# Changes to a minibinder against adenylylsulfate kinase

Target, adenylylsulfate kinase from Bacilli (possibly one domain of it): MAKILGGSVLKTKVIVISGVTASGKTTLINALSDTVENAYVLSFDDYSIDALPSAPSHAFLLKNFNVAVNLFDITQLMKDFFSVNAQGKFNYIFIDFPFGYLHDDLKPFIDIVIYLKTPLDVCFARQVIRDYSYSQGESIIKWAHNYLNNVRPLFIEHEKNVSASSDYLLDGTHSVDEQIQKLKKLKVI

Starting design, a 67-residue minibinder: QEEERRERLLERLRKLYENGRIDEDLFNFLSDRLDDDGFLETEEVLARIERFIERLEEEEEERRRRQ

Predicted starting complex, target first:
């Protein structure tokens, strides 16, 4: 419920963008923020949550993804989320959050989860181009081994669990403009 | 029982505010959601606000131990 203050009520729409690394989330969120009025952006990555002692192991994420996700301590993200909401200034809060509806602490505050679905070979190629354009070939090969052995299996598990509960899927190979037009047709924005 | 739970959560939230852990705007925002006005709060939302309060209290306790 929004309280009436001075005859005007602002209700903030909370939209989570989920997807794997290099799926295109940052580009989409920046474009969304430029398209709508009075948006605030929060990002899971800004809080170093995966470095906290409570963070689940890679193995536990593979074994029981939904339970493991809830071990991430997102308290500082929640504090900023509540503080931004308390300001009452924003039409939208866009959250770059990898787990969609799966984290119980954020779940009841989310209006819409959008999953940016990008083929994992495209995500791999994009990450090489972004992060390794000036790297030695040995570094790229080493990272490719890590991708195949560790990163890709987790991305498969992530897509399986997070996209299944998401409200809308977007094709991460489409242009950002096409993605935004789809969201407008769906009345997300 | 539910009213008593919300009253205790409000008291805990007020202590966090008095100790400077949250500012006035955040205190008012969460207090409004904990009040029994019937518009805002499912059990799920209340449980998550309660979890948030618990974690801030744990952070405060850890800060005191760092001395």
């Amino acid at each position: 419920m929004a309280k009436i203050l001075g005859g005007s009520v602002l209700k903030t729409k909370v939209i989570v963008i989920s997807g794997v690394t290099a799926s295109g989330k940052t580009t989409l969120i920046n474009a969304l923020s430029d398209t709508v009025e009075n948006a605030y952006v929060l990002s899971f990555d800004d809080y170093s949550i995966d470095a906290l002692p409570s963070a689940p192991s890679h193995a536990f994420l593979l074994k029981n993804f939904n339970v493991a996700v809830n071990l991430f301590d997102i308290t500082q993200l929640m504090k900023d989320f509540f503080s931004v909401n308390a300001q009452g200034k924003f039409n939208y809060i866009f959250i770059d959050f990898p787990f969609g509806y799966l984290h119980d602490d954020l779940k009841p505050f989310i209006d819409i989860v959008i999953y940016l679905k990008t083929p994992l070979d495209v995500c791999f190629a994009r990450q090489v181009i972004r992060d390794y354009s000036y790297s030695q070939g040995e570094s790229i090969i080493k990272w490719a081994h890590n991708y195949l052995n560790n990163v890709r299996p987790l991305f498969i598990e992530h897509e399986k669990n997070v996209s299944a509960s998401s409200d809308y899927l977007l094709d991460g190979t489409h242009s950002v403009d096409e993605q935004i037009q789809k969201l407008k047709k769906l009345k997300v924005i | 029982q539910e009213e008593e739970r919300r009253e205790r959560l409000l008291e805990r939230l007020r202590k966090l505010y008095e100790n400077g852990r949250i500012d006035e705007d955040l205190f008012n925002f969460l207090s409004d959601r904990l009040d029994d006005d019937g518009f805002l709060e499912t059990e799920e939302v209340l449980a998550r606000i309660e979890r948030f309060i618990e974690r801030l209290e744990e952070e405060e306790e850890e800060r005191r131990r760092r001395q």

The site is mostly helical, with hydrophobic residues (Met78, Phe82, Ala86, Pro108, Phe109) alongside polar ones (Thr75, Gln76, Lys79, Asn85) and acidic loop residues (Asp73, Asp104, Asp105). The binder's helix 2 covers target Phe82, while its helix 3 runs from target Pro108 to Gln76. All structures and all shifts in binding described here are computed, and none has been checked by experiment. Each step alters the baseline, meaning the best design so far.

1. With R51K/F52R, predicted binding is weaker, and the starting design remains the baseline. Binder Phe52 lies against target Thr75, Met78, Lys79 and Phe82, while binder Arg51 only grazes target Asp105. The variant cannot be placed reliably on the target. Putting a charge into a largely nonpolar contact beside a lysine is a likely cause, though the two changes are not separated.

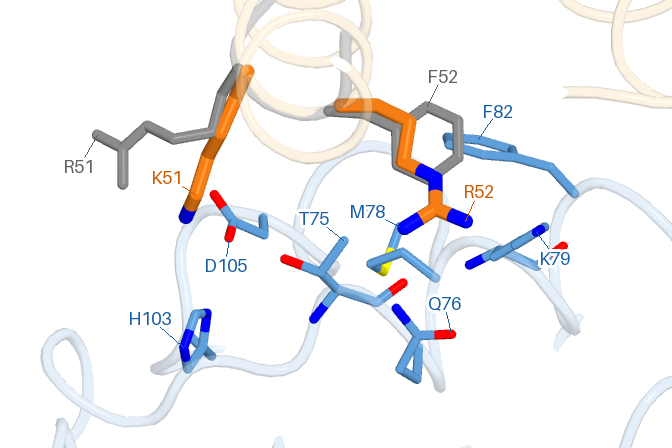
R51K/F52R is overlaid on the earlier pose near target Thr75, Met78, Lys79, Phe82 and Asp105, with old side chains gray, new ones orange and target residues blue. In every panel, a dashed line is a polar contact in that particular model; only those that persist from model to model count as bonds in the text.

2. L30V is predicted to bind more weakly and is dropped. Leu30, on binder helix 2, rests against target Phe82, and with valine the binding arrangement becomes uncertain. Valine is shorter and less suited to a helix, so it may both fall short of the ring and loosen helix 2.

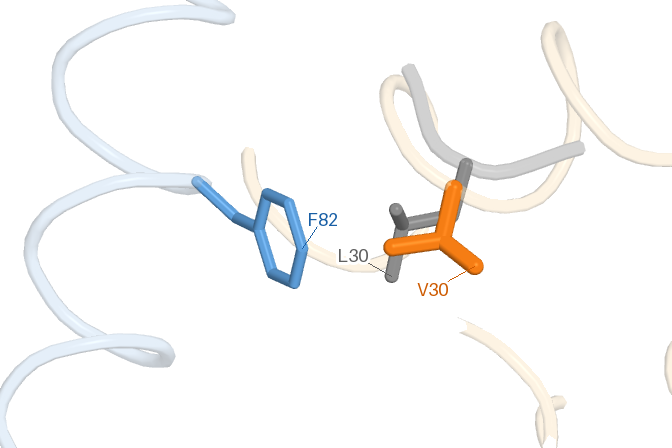
L30V is shown beside target Phe82.

3. R21I/D25E gives stronger predicted binding and becomes the baseline. Binder loop residue 21 keeps its hydrogen bond to target Lys79, which it makes through the backbone. On binder helix 2, Asp25 hardly reaches target Ala86, whereas the longer Glu25 lies against both Ala86 and Gln87. The added reach may help, as may removing a positive charge near target Lys79, but neither change is tested alone.

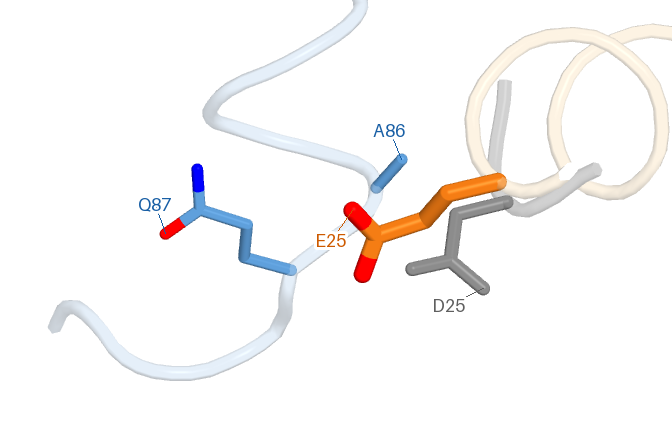
D25E is shown with target Ala86 and Gln87.

4. L56V/E59D makes predicted binding far weaker and is not kept. On binder helix 3, Leu56 brushes target Thr75 and Gln76, and Glu59 hydrogen-bonds to target Gln76 while sitting near the like charge of Asp73. No dependable complex emerges for the variant. Both replacements are shorter and poorer helix formers, which may undermine this end of the interface.

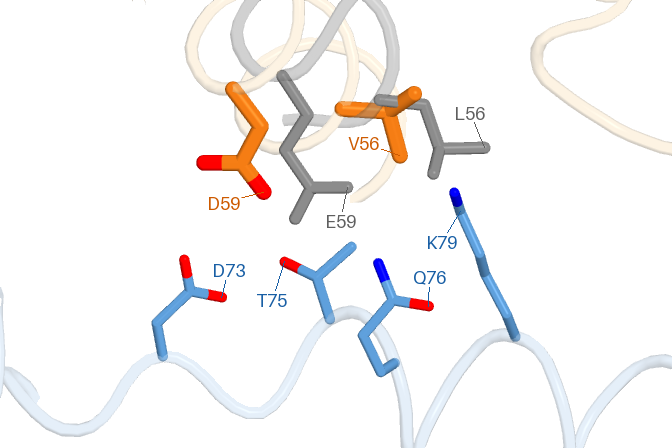
L56V/E59D is shown with target Asp73, Thr75, Gln76 and Lys79.

5. R55K/E59Q is predicted to bind far more tightly, and both changes carry forward. Binder Arg55 forms salt bridges with target Asp73 and Asp105 in the starting design, but in the baseline it simply rests on target Thr75, as does Lys55. Binder Gln59 preserves the hydrogen bond to target Gln76 without holding a negative charge near Asp73. Relief of that repulsion is a plausible explanation, although Lys55 may also contribute.

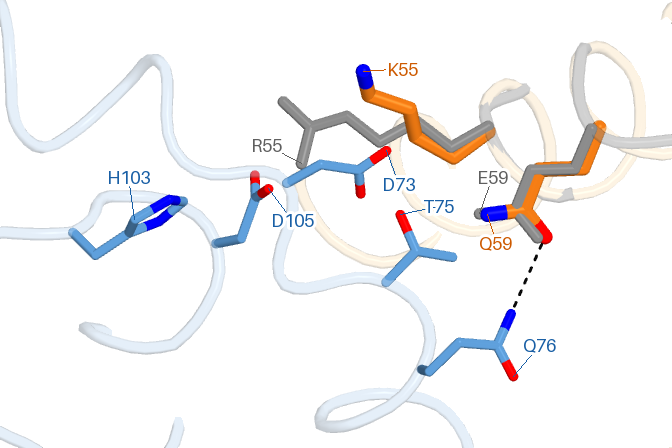
R55K/E59Q is shown with target Asp73, Thr75, Gln76 and Asp105.

6. V45M leaves predicted binding about the same, so the baseline stands. Val45, on binder helix 3, touches target Phe109, and methionine extends to target Pro108 as well. The extra contact may be offset by the cost of holding a flexible side chain still.

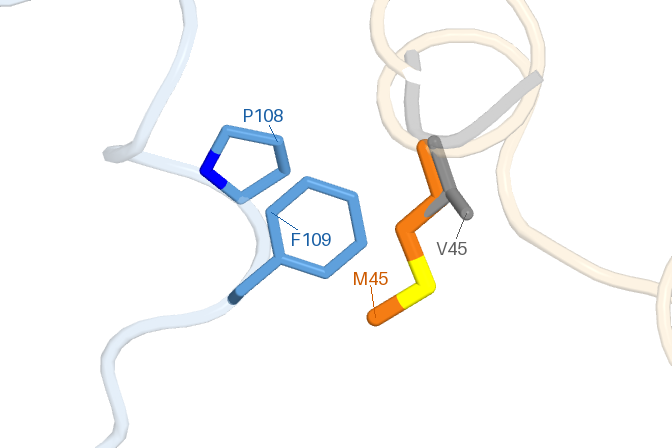
V45M is shown beside target Pro108 and Phe109.

7. For L26F, predicted binding is far weaker, and leucine stays. Leu26, on binder helix 2, sits against target Phe82, but the phenylalanine variant has no trustworthy placement. The change preserves hydrophobicity, so the trouble is probably shape: a large, rigid ring may not fit the space that leucine fills.

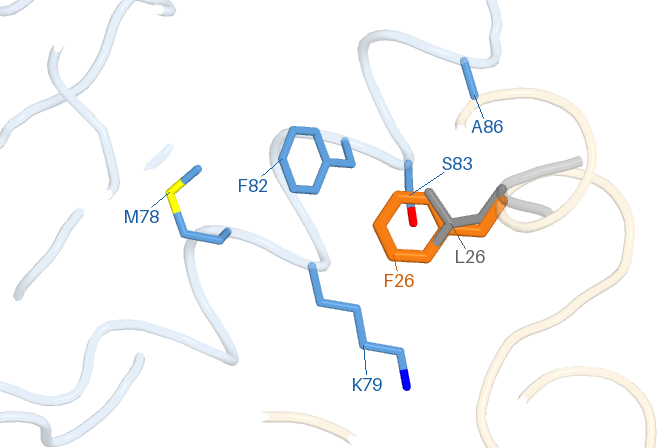
L26F is overlaid on the earlier pose near target Met78, Lys79, Phe82, Ser83 and Ala86.

8. R48A is predicted to bind more tightly and joins the baseline. Arg48, on binder helix 3, contacts target Asp104, Asp105, Pro108 and Phe109, with a salt bridge to Asp105. Alanine touches only target Asp105 and Phe109, but binder Arg51 now takes up the salt bridge and hydrogen-bonds to the backbone of target Asp104. Trimming one arginine appears to let another, a helical turn away, engage the acidic loop more favorably.

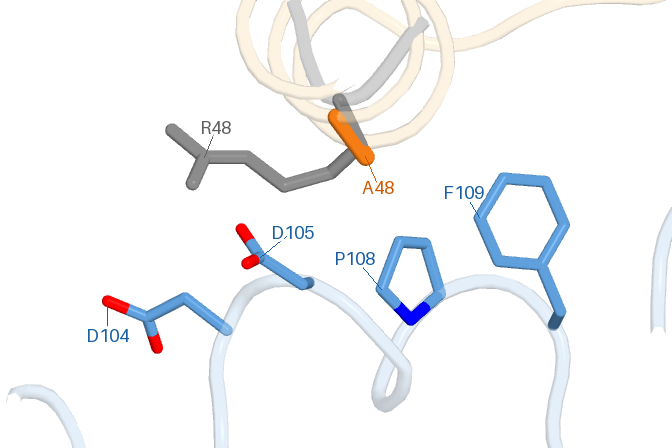
R48A is shown with target Asp104, Asp105, Pro108 and Phe109.

9. L30Y/F52W is predicted to bind far more weakly and is discarded. Binder Tyr30 still meets target Phe82. Binder Trp52 keeps contact with target Thr75, Lys79 and Phe82 and adds a hydrogen bond to the Thr75 backbone, but loses Met78. Binder Glu25 also parts from target Ala86, and binder Phe29 from target Asn85. Together, the bulkier rings may push helix 2 out of position.

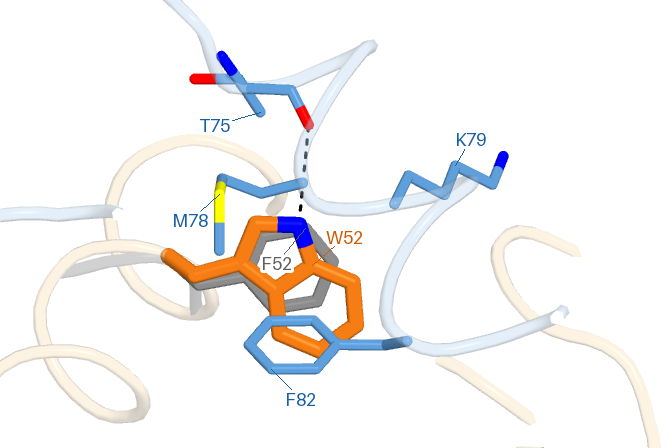
F52W is shown with target Thr75, Met78, Lys79 and Phe82.

10. After D32A/E44A, predicted binding is essentially unchanged, and neither change is adopted. Position 32, on binder helix 2, has no lasting contact with the target as either residue. On binder helix 3, Ala44 touches target Pro108 as Glu44 does, which suggests that this contact does not need the carboxylate.

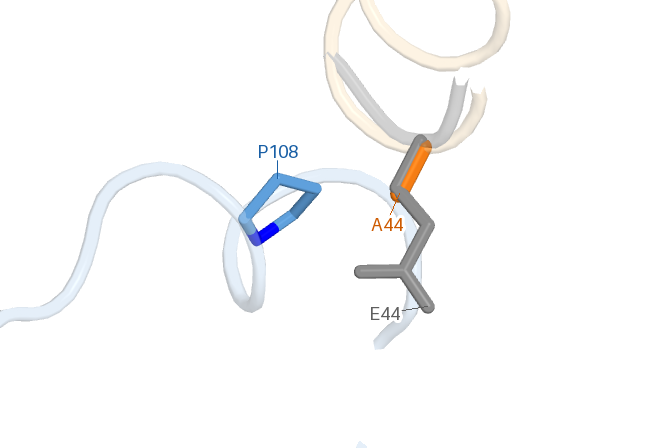
E44A is shown beside target Pro108.

11. L40A/V45M is predicted to bind about as well as the baseline, which stays in place. Binder loop position 40 makes no stable target contact before or after, and binder Met45 keeps valine's contact with target Phe109. Elsewhere, binder Ala48 gains target Pro108 while binder Leu56 loses its contact with target Thr75, shifts that may roughly cancel.

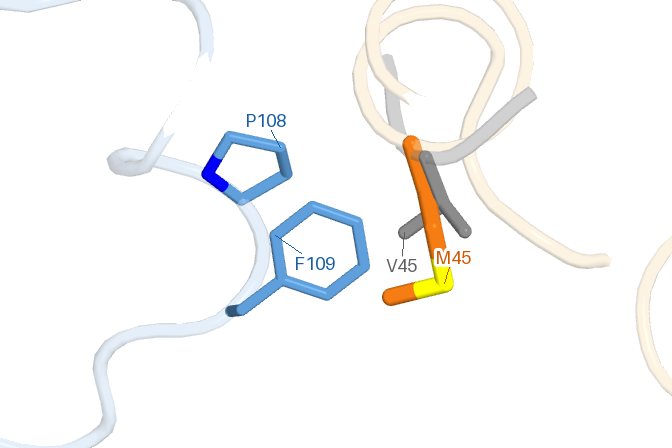
V45M is shown with target Pro108 and Phe109.

12. With R51Q/L56K, predicted binding is far weaker, and the pair is dropped. Binder Arg51 lies against target Asp104, hydrogen-bonds to its backbone and pairs with Asp105, while binder Leu56 rests on target Thr75. How the variant would sit is unresolved. Glutamine cannot form the salt bridge, and lysine puts a charge where a nonpolar side chain was; either could account for the loss.

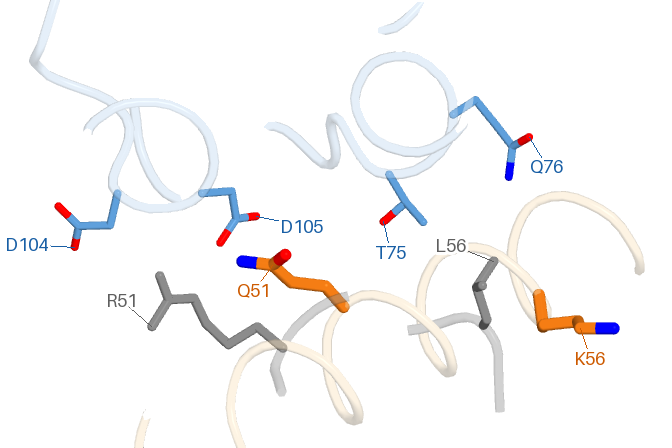
R51Q/L56K is overlaid on the earlier pose near target Thr75, Gln76, Asp104 and Asp105.

13. V45L/L56N is predicted to bind far more weakly and is not retained. In the baseline, binder Val45 meets target Phe109 and binder Leu56 meets target Thr75, but the variant yields no reliable arrangement to compare. Since position 45 tolerates methionine, suspicion falls on Asn56, which is polar and a poor helix former. That change is not isolated, however.

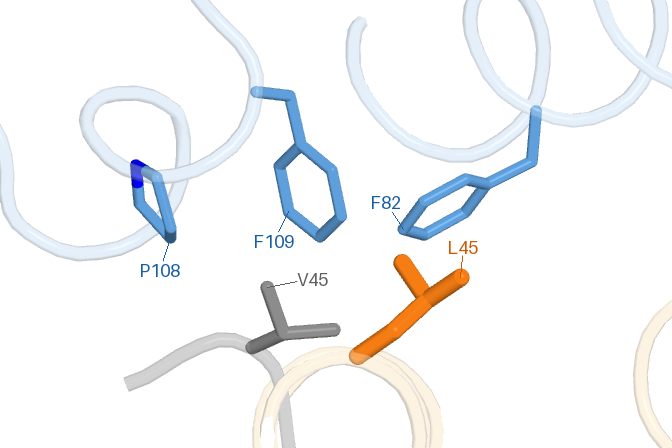
V45L is overlaid on the earlier pose near target Phe82, Pro108 and Phe109.

14. V45W/R51S gives weaker predicted binding, so the baseline holds. Binder Trp45 covers target Pro108 as well as Phe109. Binder Ala48 gains target Pro108 as binder Glu44 loses it, and binder Ile49 gains target Phe82 and Phe109. Binder Ser51 hydrogen-bonds to target Asp105 but lacks arginine's salt bridge and its hold on Asp104. The added nonpolar contact may be too little to repay that loss.

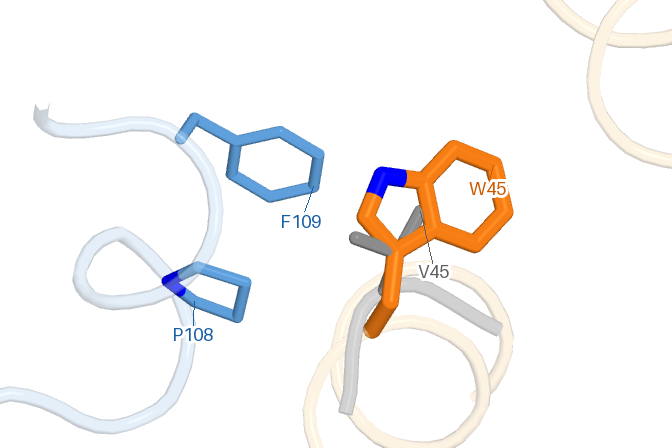
V45W is shown beside target Pro108 and Phe109.

15. For I21M/I22W, predicted binding is far weaker, and both isoleucines stay. In this binder loop, Met21 retains the backbone hydrogen bond to target Lys79. Binder Ile22 only skims that lysine, and Trp22 has no persistent target contact. These small differences do not explain so large a drop.

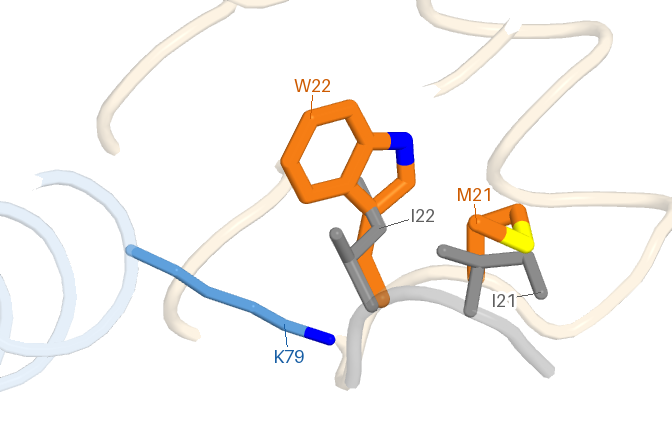
I21M/I22W is shown beside target Lys79.

16. E25D/R33Y makes little difference to predicted binding and is not carried forward. Binder Asp25 gives up glutamate's contact with target Gln87 and only just reaches Ala86. Farther along binder helix 2, Tyr33 meets target Phe109, whereas Arg33 has no regular partner on the target. A loss in one place may balance a gain in the other.

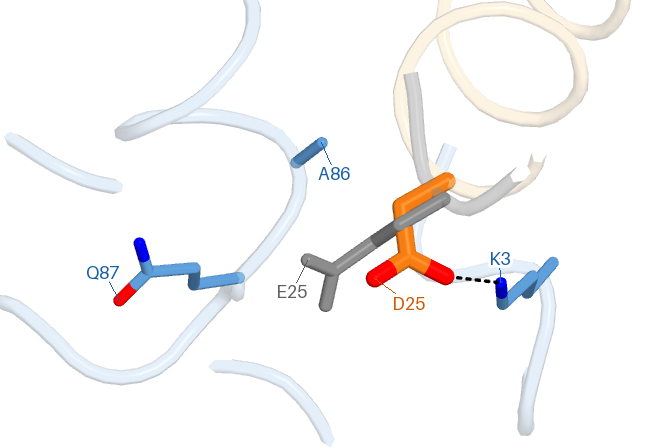
E25D is shown with target Lys3, Ala86 and Gln87.

17. L40A/V45K leaves predicted binding about level, and the baseline is unchanged. Binder position 40 again has no settled target contact. Binder Lys45 lies against target Pro108 in addition to valine's partner, Phe109. The hydrocarbon part of lysine can probably stand in for a nonpolar residue here while its charge stays in solvent.

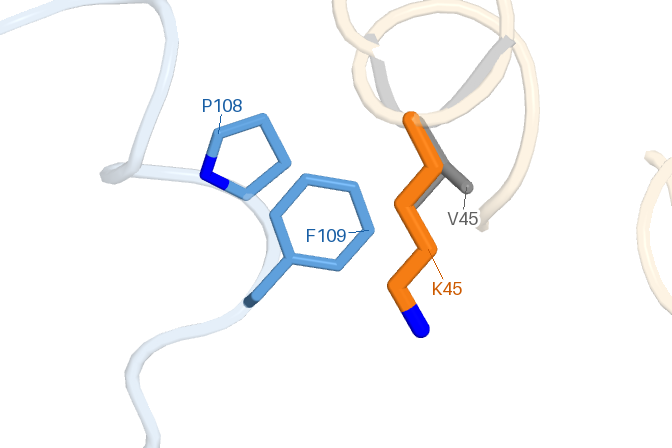
V45K is shown with target Pro108 and Phe109.

The best design overall carries R21I/D25E/R48A/R55K/E59Q, from steps 3, 5 and 8. It is predicted to bind far more tightly than the starting design, and its interface is modelled with confidence.

Final design: QEEERRERLLERLRKLYENGIIDEELFNFLSDRLDDDGFLETEEVLAAIERFIEKLEEQEEERRRRQ

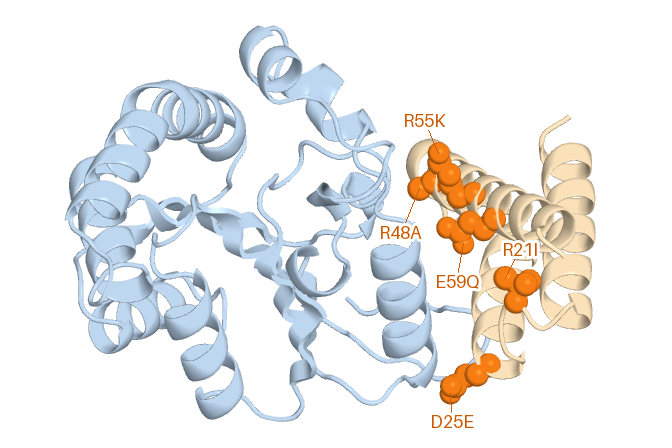
The final complex is shown with the target pale blue, the binder pale orange and the side chains that differ from the start as orange spheres.

The predictions favor a closely fitted hydrophobic center, with binder Leu26, Phe29, Leu30 and Phe52 around target Phe82, and Phe52 also reaching target Thr75, Met78 and Lys79. Size appears to matter in both directions, since phenylalanine at 26 and valine at 30 each weaken predicted binding. Paired changes that put arginine or tryptophan at 52 are also disfavored.

Near the target's aspartates, the predictions favor careful placement of charge. Binder Arg51 engages target Asp104 and Asp105 when binder position 48 is a small alanine. Neutral Gln59, introduced on the binder along with Lys55, bonds to target Gln76 without repelling Asp73. Binder Leu56 seems best kept against target Thr75, as every variant replacing it has far weaker predicted binding, though each carries a second change.

At the edges, the predictions favor binder Ile21 together with Glu25, which reaches target Ala86 and Gln87. Binder positions 32, 40, 44 and 45 accept some substitution without a clear gain. The changes to avoid, by these predictions, are added bulk or charge around target Phe82, an acidic side chain near target Asp73, loss of binder Arg51 or Leu56, and the I21M/I22W pair in the binder's loop.